# Fitting a nanobody to a CobW C-terminal domain

The starting design was a 114-residue nanobody (VHH) directed at a CobW C-terminal domain-containing protein from Paracoccus methylarcula.

Target sequence: MPVPARGHVPTPAPHGQFASLLLTPDGLVDAEGLAQALAGDPDITRAKGFVPTRTGLALLHVVGHRNSVEAATGDHPVGVVCIGLKGRLDPARLNRAMSDAEAAVRPVS

Starting design: QVQLVESGGGLVQAEGSLRLSCLVSGDTSGGIYMGWYRQAPGKQREFVARIDNIGQIKYADSVRGRFTISKDNSKKTLYLQMGSLQPEDTAVYYCRLIRNEIYWGQGTQVTVSS

Modelled complex:
């Protein structure tokens, strides 16, 4: 009985290499919106960092599809480090996610 | 109540230098960003330079290499050293602080004559 032919050629798995990208805001950020956008990005494994918000500095944390935002204590470097597989992080898309989160915080005019 | 007061603006010839100061008064605890913005007549206010609470600095591309931001925490003063000034640098320069809100100074006029 012949062995069935396989229609799949296995794709070589990447050798577990991760890269990081730092996103830095210029102003106040909708941290919850940003956390949700990053958690929904399939190329991001983790993200963590601090952003300014209307209620002060906030800690943003993303692991897989889960996210949290909480008040930060103390002084921290502003910015969000995004981690994903090397070659998968798209700087333009991720910087746009930050810009969108900044635009979502409207000044009262 | 936080207040920001800029000084050091004026008229300067092209290729000249000028140093702006921003005195910060009131409760600045929890401050996140300090920076400089400028607005030329008929244009939108634009970013010039910023420094965060641990000293990380960013410049606009148009001023990189010519302008230097710094701060003196003991004097509660932010500085902008401007060199190699050109007529295109003519604007009102504003100091900005981000805490829980965005605070702006009143602005100081810089005029660069050709």
């Amino acid at each position: 009985m012949p062995v069935p032919a396989r229609g799949h050629v296995p794709t070589p798995a990447p050798h577990g290499q991760f890269a990081s990208l730092l996103l830095t805001p210029d102003g106040l950020v909708d941290a919850e919106g940003l956390a949700q956008a990053l958690a929904g990005d399939p190329d991001i494994t983790r993200a963590k960092g601090f952003v300014p918000t209307r209620t002060g500095l906030a800690l943003l944390h993303v692991v897989g599809h889960r996210n949290s935002v909480e008040a930060a204590t103390g002084d921290h470097p502003v910015g969000v480090v995004c981690i994903g597989l090397k070659g998968r992080l798209d700087p333009a898309r991720l910087n746009r996610a930050m810009s969108d989160a900044e635009a979502a915080v409207r000044p009262v005019s | 109540q936080v207040q920001l007061v800029e000084s050091g603006g004026g008229l300067v010839q092209a290729e000249g230098s000028l140093r702006l100061s921003c005195l910060v008064s009131g409760d600045t605890s929890g401050g996140i960003y300090m920076g400089w913005y400028r607005q030329a007549p008929g244009k939108q206010r634009e970013f010039v330079a910023r420094i965060d609470n641990i000293g990380q600095i960013k410049y606009a591309d148009s001023v990189r290499g010519r302008f230097t931001i710094s701060k003196d925490n003991s004097k509660k003063t932010l500085y902008l050293q401007m060199g190699s000034l050109q007529p295109e640098d003519t604007a009102v320069y504003y100091c900005r602080l981000i805490r829980n809100e965005i605070y702006w100074g009143q602005g100081t006029q810089v005029t660069v004559s050709s």

All structures and outcomes here were computed, and none was tested experimentally. Residues are numbered sequentially along each chain, not by an antibody scheme.

The nanobody sat mainly against target loops. In CDR1, I32 lay on target P52, G56 and L57, while Y33 reached target P25, D26 and V78. In CDR2, R50 engaged target P25 and D26, and N53 and I54 covered target D75 to P77. In CDR3, R96, I98 and I102 followed target D26 to L28.

Each candidate was made from, and compared with, the best design so far, called the parent. All substitutions were in the nanobody.

## Candidate 1

Y33->A + N53->S + K58->N changed a tyrosine hydrogen-bonded to the target P25 backbone, an asparagine against target D75 and a lysine grazing target D26. The predicted reading was no real difference in affinity, and the parent stayed.

A33 made no steady contact, and R50 lost its bond to target P25. However, S53 hydrogen-bonded to target D75, Q56 bonded to the target V78 backbone, and R96 formed a salt bridge with target D26. Gains and losses may have cancelled.

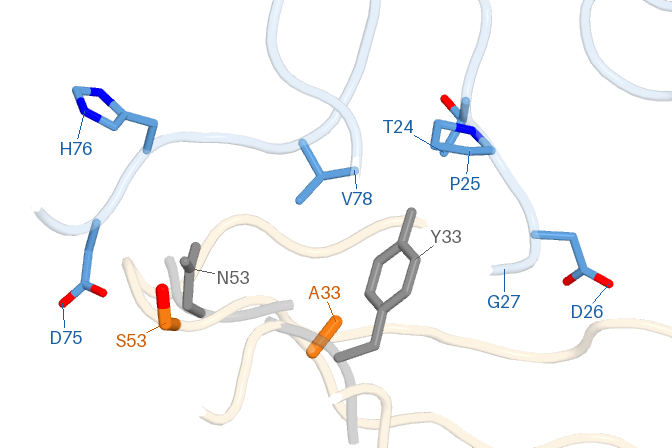
Y33->A and N53->S near target P25, D26, D75 and V78, with old side chains gray, new ones orange and target residues blue. These views use one predicted model apiece and draw its polar contacts as dashes; the text follows the consensus of the predictions, so the two can differ.

## Candidate 2

N53->I + I54->Y + Q56->N altered the CDR2 residues facing target D75 to V78. Placed in the parent, the set seemed highly unfavorable to predicted binding and was discarded.

No reliable pose emerged. Isoleucine may have been a poor neighbor for acidic target D75, but the three effects could not be separated.

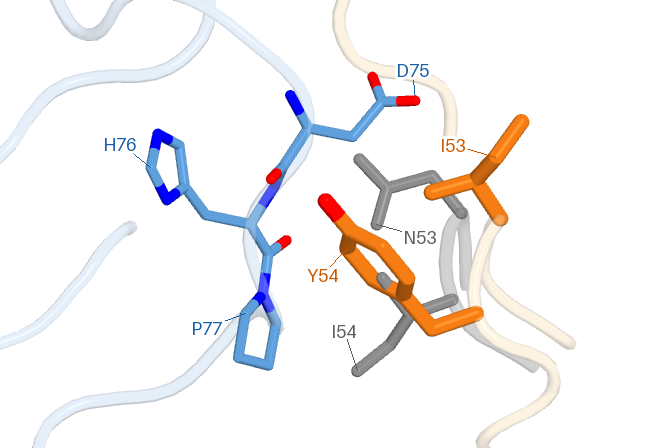
I54->Y and N53->I, laid onto the parent's pose, near target D75, H76 and P77.

## Candidate 3

R50->L + R96->N + I98->Y replaced two arginines bonded to the backbone of target P25 and D26, and an isoleucine against target G27 and L28. With these, the nanobody was predicted to grip far worse, so the parent remained.

The complex could not be placed with confidence. Removing two positive charges beside target D26, including the R50 salt bridge, was a plausible cause.

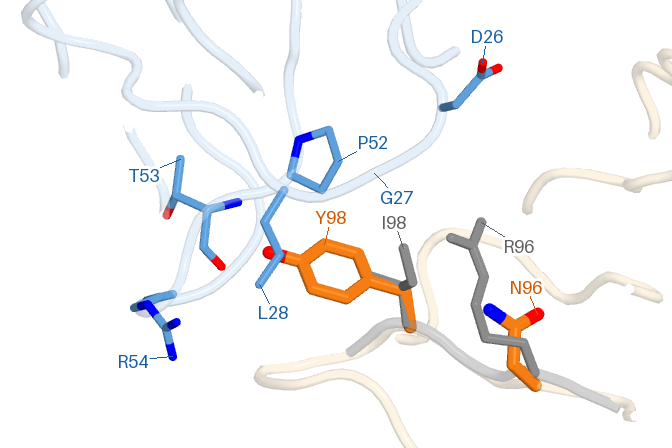
I98->Y and R96->N, laid onto the parent's pose, near target D26, G27 and L28.

## Candidate 4

Y33->I + N53->Y + I98->G changed residues touching target P25, D26 and V78, target D75, and target G27 and L28, respectively. The combination appeared to hurt modelled binding severely and was dropped.

Its placement was uncertain. All three CDRs changed at once, so no single cause could be assigned.

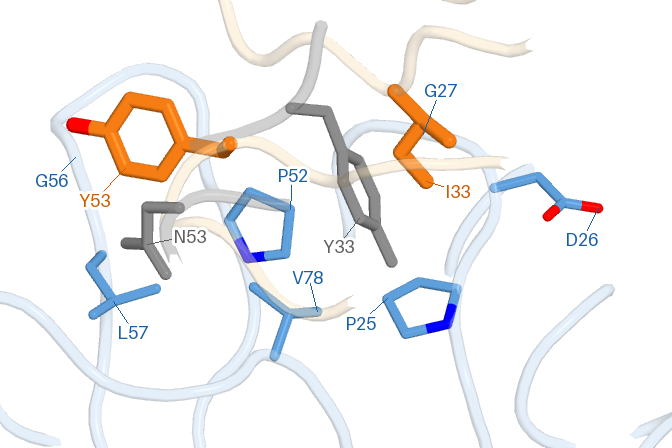
Y33->I and N53->Y, with target P25, D26, P52 and V78.

## Candidate 5

Y33->L + I54->Y + I98->T again replaced the tyrosine at target P25, along with isoleucines against target H76 and P77 and target G27 and L28. When this set was tried, predicted binding rose, and it became the parent.

L33 gave up the hydrogen bond and nestled against nonpolar target P52 and V78. Y54 and T98 kept their predecessors' partners, while I102 slipped off target L28. D52 and Q56 now engaged target V78, and K58 hydrogen-bonded to target T24. The loops may have seated better overall, though no one substitution could be credited.

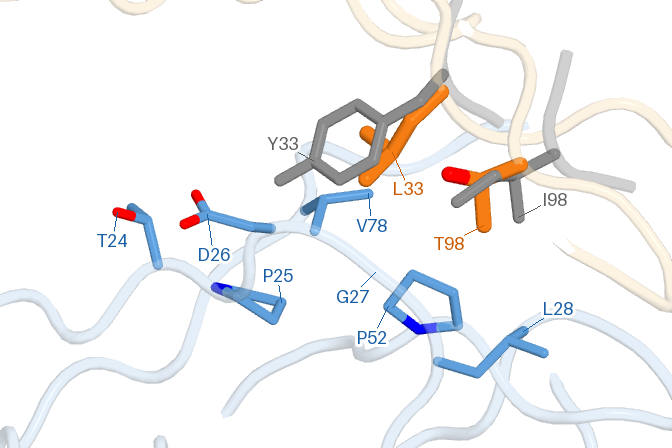
Y33->L and I98->T, with target P25, G27, L28, P52 and V78.

## Candidate 6

R50->Y replaced the arginine bonded to the target P25 backbone. Binding was expected to decrease sharply relative to the parent, which was kept.

No dependable pose was found. A rigid ring probably could not reproduce arginine's long, flexible reach to a backbone carbonyl.

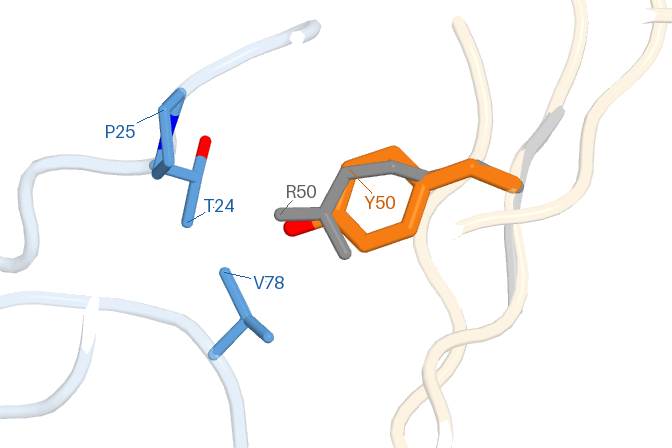
R50->Y, laid onto the parent's pose, near target T24, P25 and V78.

## Candidate 7

N53->L changed the residue resting on target D75. The computed verdict was a probable large loss of affinity, and the substitution was rejected.

The pose became uncertain. Leucine resembles asparagine in shape but cannot hydrogen-bond through its side chain, suggesting that this position needed polarity.

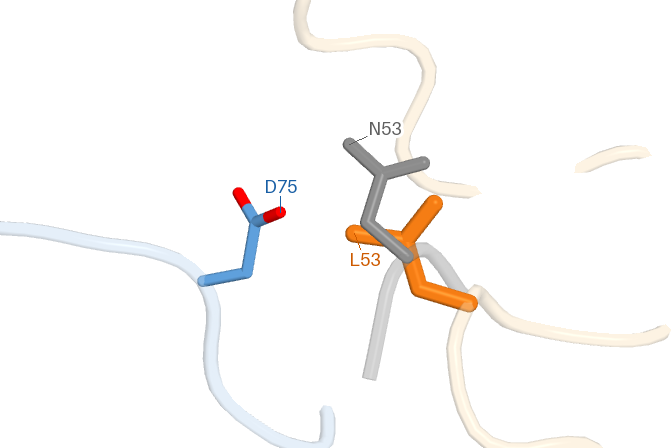
N53->L beside target D75.

## Candidate 8

I32->F replaced the side chain against target P52, G56 and L57. In the parent, it seemed very unfavorable to predicted binding and was not kept.

F32 held no steady contact, and neighboring L33 lost target P52. New contacts from R50 to target T24 and Y54 to target D75 did not compensate. The ring was probably too bulky for the site.

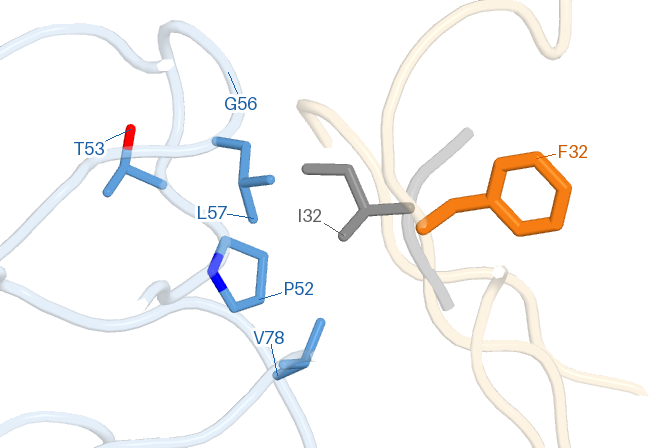
I32->F, with target P52, G56 and L57.

## Candidate 9

I32->L + N53->K + R99->S changed the contacts with target P52, G56, L57 and D75, plus an arginine skimming target L28 and T53. The modelled grip was much weaker, and the parent stood.

No convincing pose resulted. Offering lysine to target D75 did not suffice, although either accompanying substitution could have been responsible.

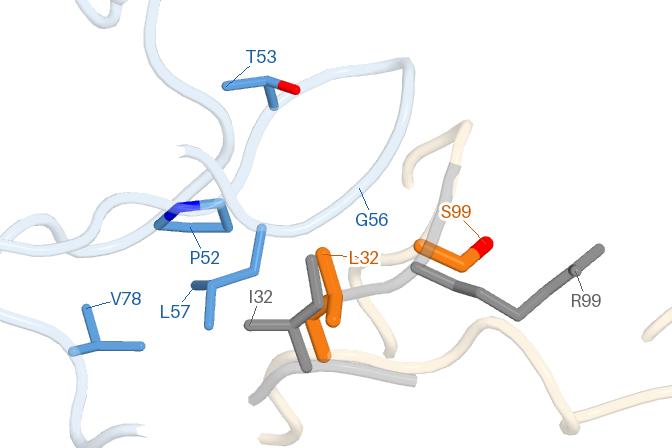
I32->L and R99->S, with target P52, T53, G56 and L57.

## Candidate 10

R96->H replaced the arginine bonded to the target D26 backbone. It appeared to damage predicted binding badly and was set aside.

The nanobody had no trustworthy placement. Histidine, shorter and mostly uncharged, probably could not serve this acidic loop as arginine had.

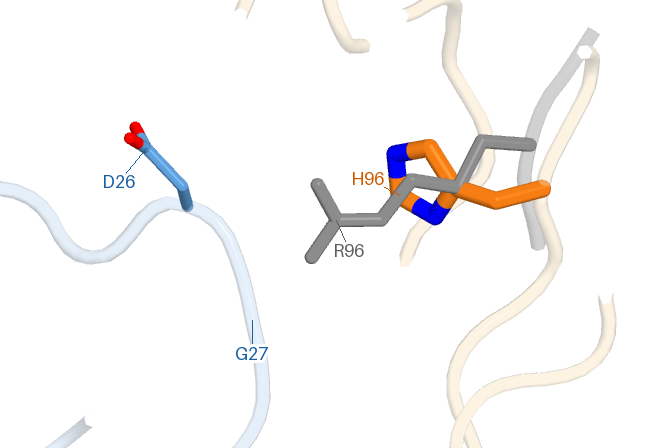
R96->H near target D26 and G27.

## Candidate 11

I102->N changed a residue that now only brushed target G27 and L28. Computed binding held steady, so the parent was retained.

N102 hydrogen-bonded to the target L28 backbone, and T98 reached target P52. A bond at the interface rim may merely have replaced one to water.

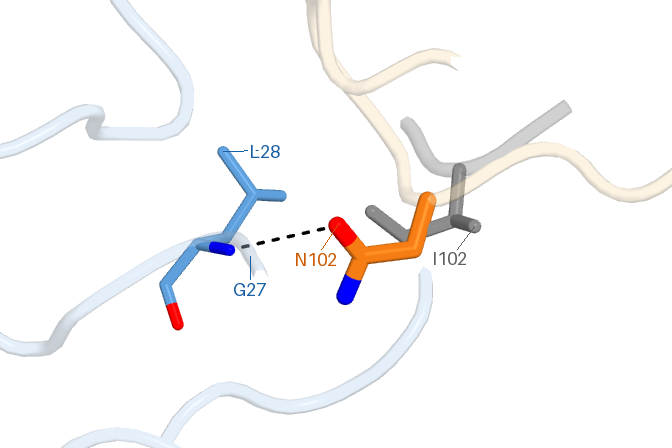
I102->N beside target G27 and L28.

## Candidate 12

I32->K put a charge at the position touching target P52, G56 and L57. Binding was expected to fall far below that of the parent, which stayed.

No secure pose was obtained. This largely nonpolar patch presumably offered the charge no partner.

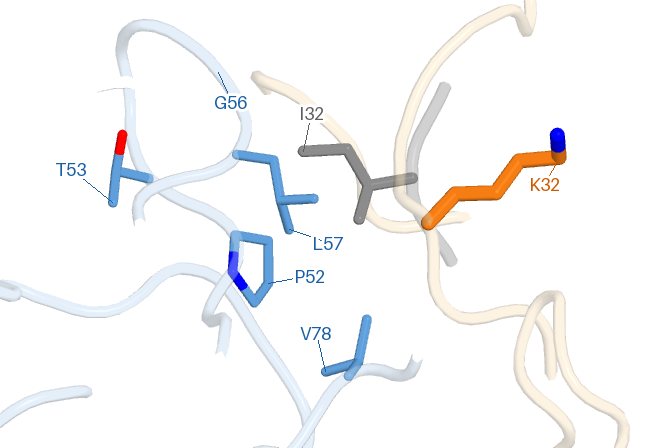
I32->K, with target P52, G56 and L57.

## Candidate 13

R99->M replaced the CDR3 arginine at the fringe of target L28 and T53. The prediction read as a probable gain in affinity, and this candidate became the parent.

M99 touched the same residues just as lightly, so contacts did not explain the gain. Removing a positive charge near target R54 may have helped.

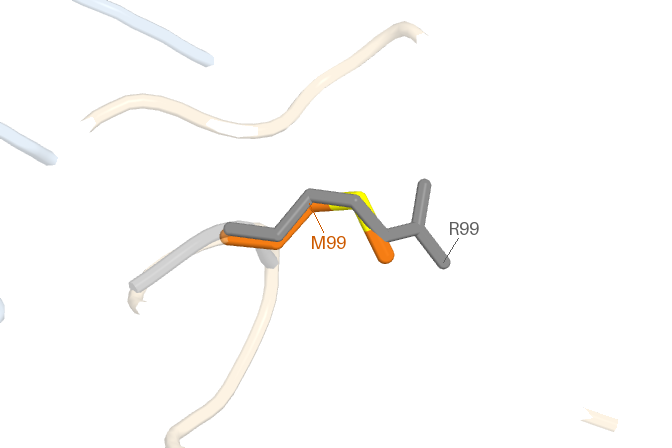
R99->M, with no target residue close enough to be drawn.

## Candidate 14

R50->W + R96->K + T98->Y replaced both arginines bonded to the backbone of target P25 and D26, and the threonine on target G27 and L28. The trio seemed strongly unfavorable to modelled binding and was discarded.

The pose was unresolved. Keeping a charge at position 96 was not enough alongside two large rings, which may have crowded the loop.

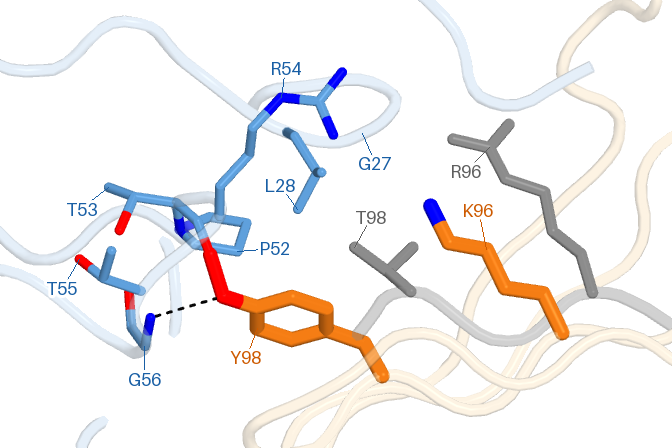
T98->Y and R96->K, with target G27, L28, P52 and T53.

## Candidate 15

I32->Q placed an amide against target P52, G56 and L57. With it, the nanobody was predicted to grip about as well, and I32 was retained.

Q32 still lay on target P52 and G56, and it hydrogen-bonded to the backbone of target T53 and L57. The site evidently accepted a neutral polar group whose bonding needs were met.

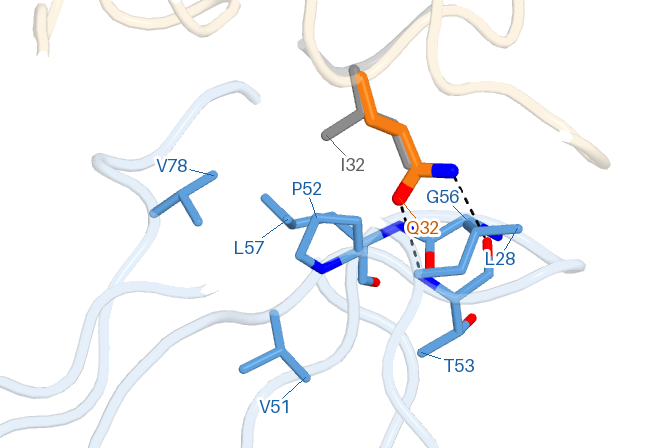
I32->Q, with target P52, T53, G56 and L57.

## Candidate 16

D52->H replaced an aspartate that touched target V78 and hydrogen-bonded to its backbone. It seemed to hurt predicted binding greatly and was not adopted.

No firm pose emerged. The larger ring probably disrupted a short, precisely aimed hydrogen bond.

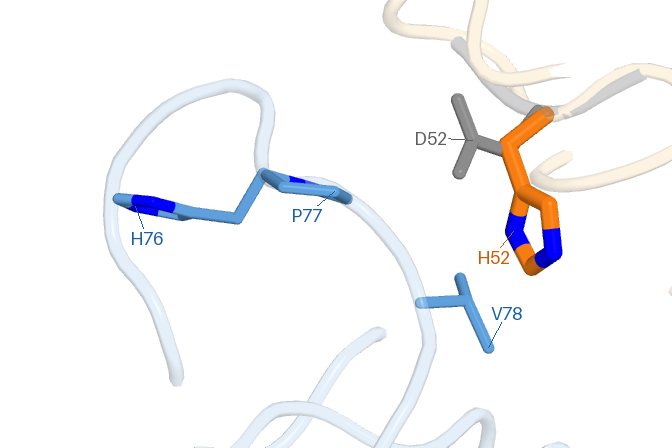
D52->H, laid onto the parent's pose, near target H76, P77 and V78.

## Candidate 17

L33->S + T98->V + N100->F changed residues on target P52 and V78, on target G27 and L28, and just within reach of target L28, R54 and V108. Modelled binding dropped steeply, leaving the parent in place.

The placement was unreliable. Losing leucine's nonpolar contact may have contributed, but its effect was not isolated.

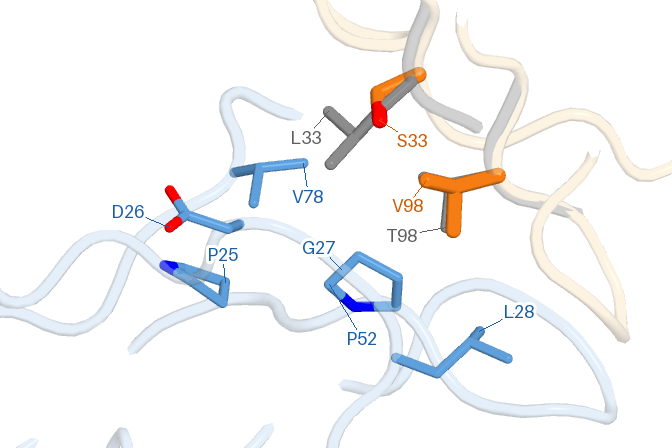
T98->V and L33->S, laid onto the parent's pose, near target G27, L28, P52 and V78.

## Candidate 18

K58->L replaced the lysine hydrogen-bonded to target T24. Binding was expected to increase relative to the parent, and the substitution was carried forward.

L58 lay against target T24, while Y54 gained contact with target D75 and R96 settled against target D26. Threonine has a methyl group as well as a hydroxyl, and covering it may have been worth more than an exposed hydrogen bond.

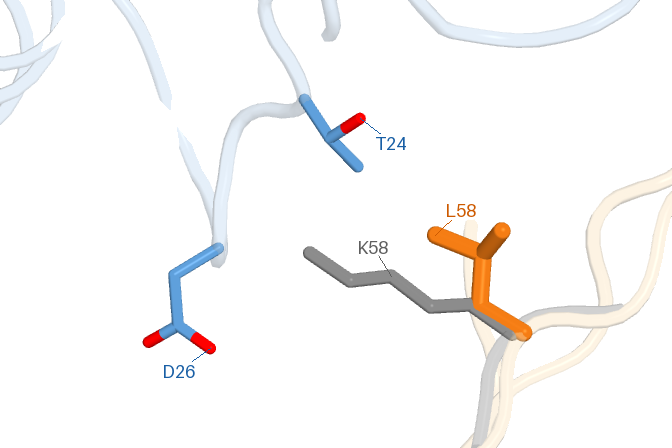
K58->L near target T24 and D26.

## Candidate 19

N100->G removed a CDR3 side chain that only grazed target L28 and R54. The computed reading was a probable loss of affinity, so N100 stayed.

The contacts remained faint and did not account for the loss. Glycine may have made the loop too flexible.

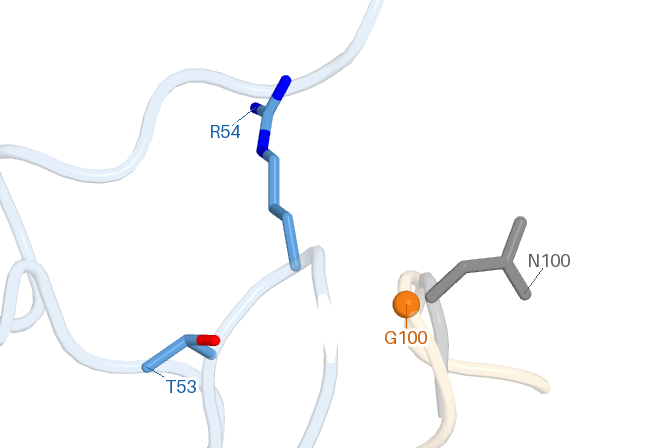
N100->G near target T53 and R54, with the parent laid onto the new pose.

## The final design

Candidate 18 was the best overall, carrying Y33->L + I54->Y + K58->L + I98->T + R99->M. It was predicted to bind far better than the starting design, with a confidently modelled interface.

Final design: QVQLVESGGGLVQAEGSLRLSCLVSGDTSGGILMGWYRQAPGKQREFVARIDNYGQILYADSVRGRFTISKDNSKKTLYLQMGSLQPEDTAVYYCRLTMNEIYWGQGTQVTVSS

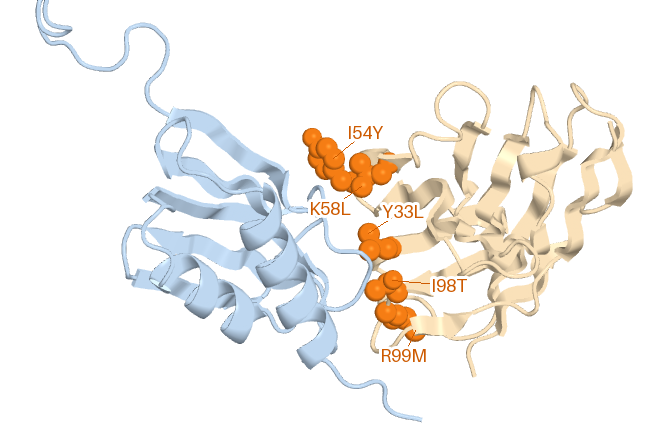
The whole final complex, with the target pale blue, the nanobody pale orange and side chains that differ from the start as orange spheres.

## What this target wants

The predictions favored a polar core with fitted nonpolar contacts around it. Nanobody R50 and R96 held the backbone of target P25 and D26, with R96 and framework Y37 also engaging D26 through a salt bridge and a hydrogen bond. Nanobody D52 and Q56 held the target V78 backbone. Every candidate that replaced R50, D52 or R96 fared far worse.

Around that core, the predictions favored isoleucine or glutamine at nanobody position 32 against target P52, a small polar residue at 53 beside target D75, and leucine at 58 on target T24. Nanobody L33, Y54 and T98 succeeded as a group. At the CDR3 rim, methionine was preferred to arginine at 99.

They argued against phenylalanine or lysine at 32, leucine at 53 and glycine at 100. Extra hydrogen bonds, as at 32 and 102, did not by themselves improve predicted binding.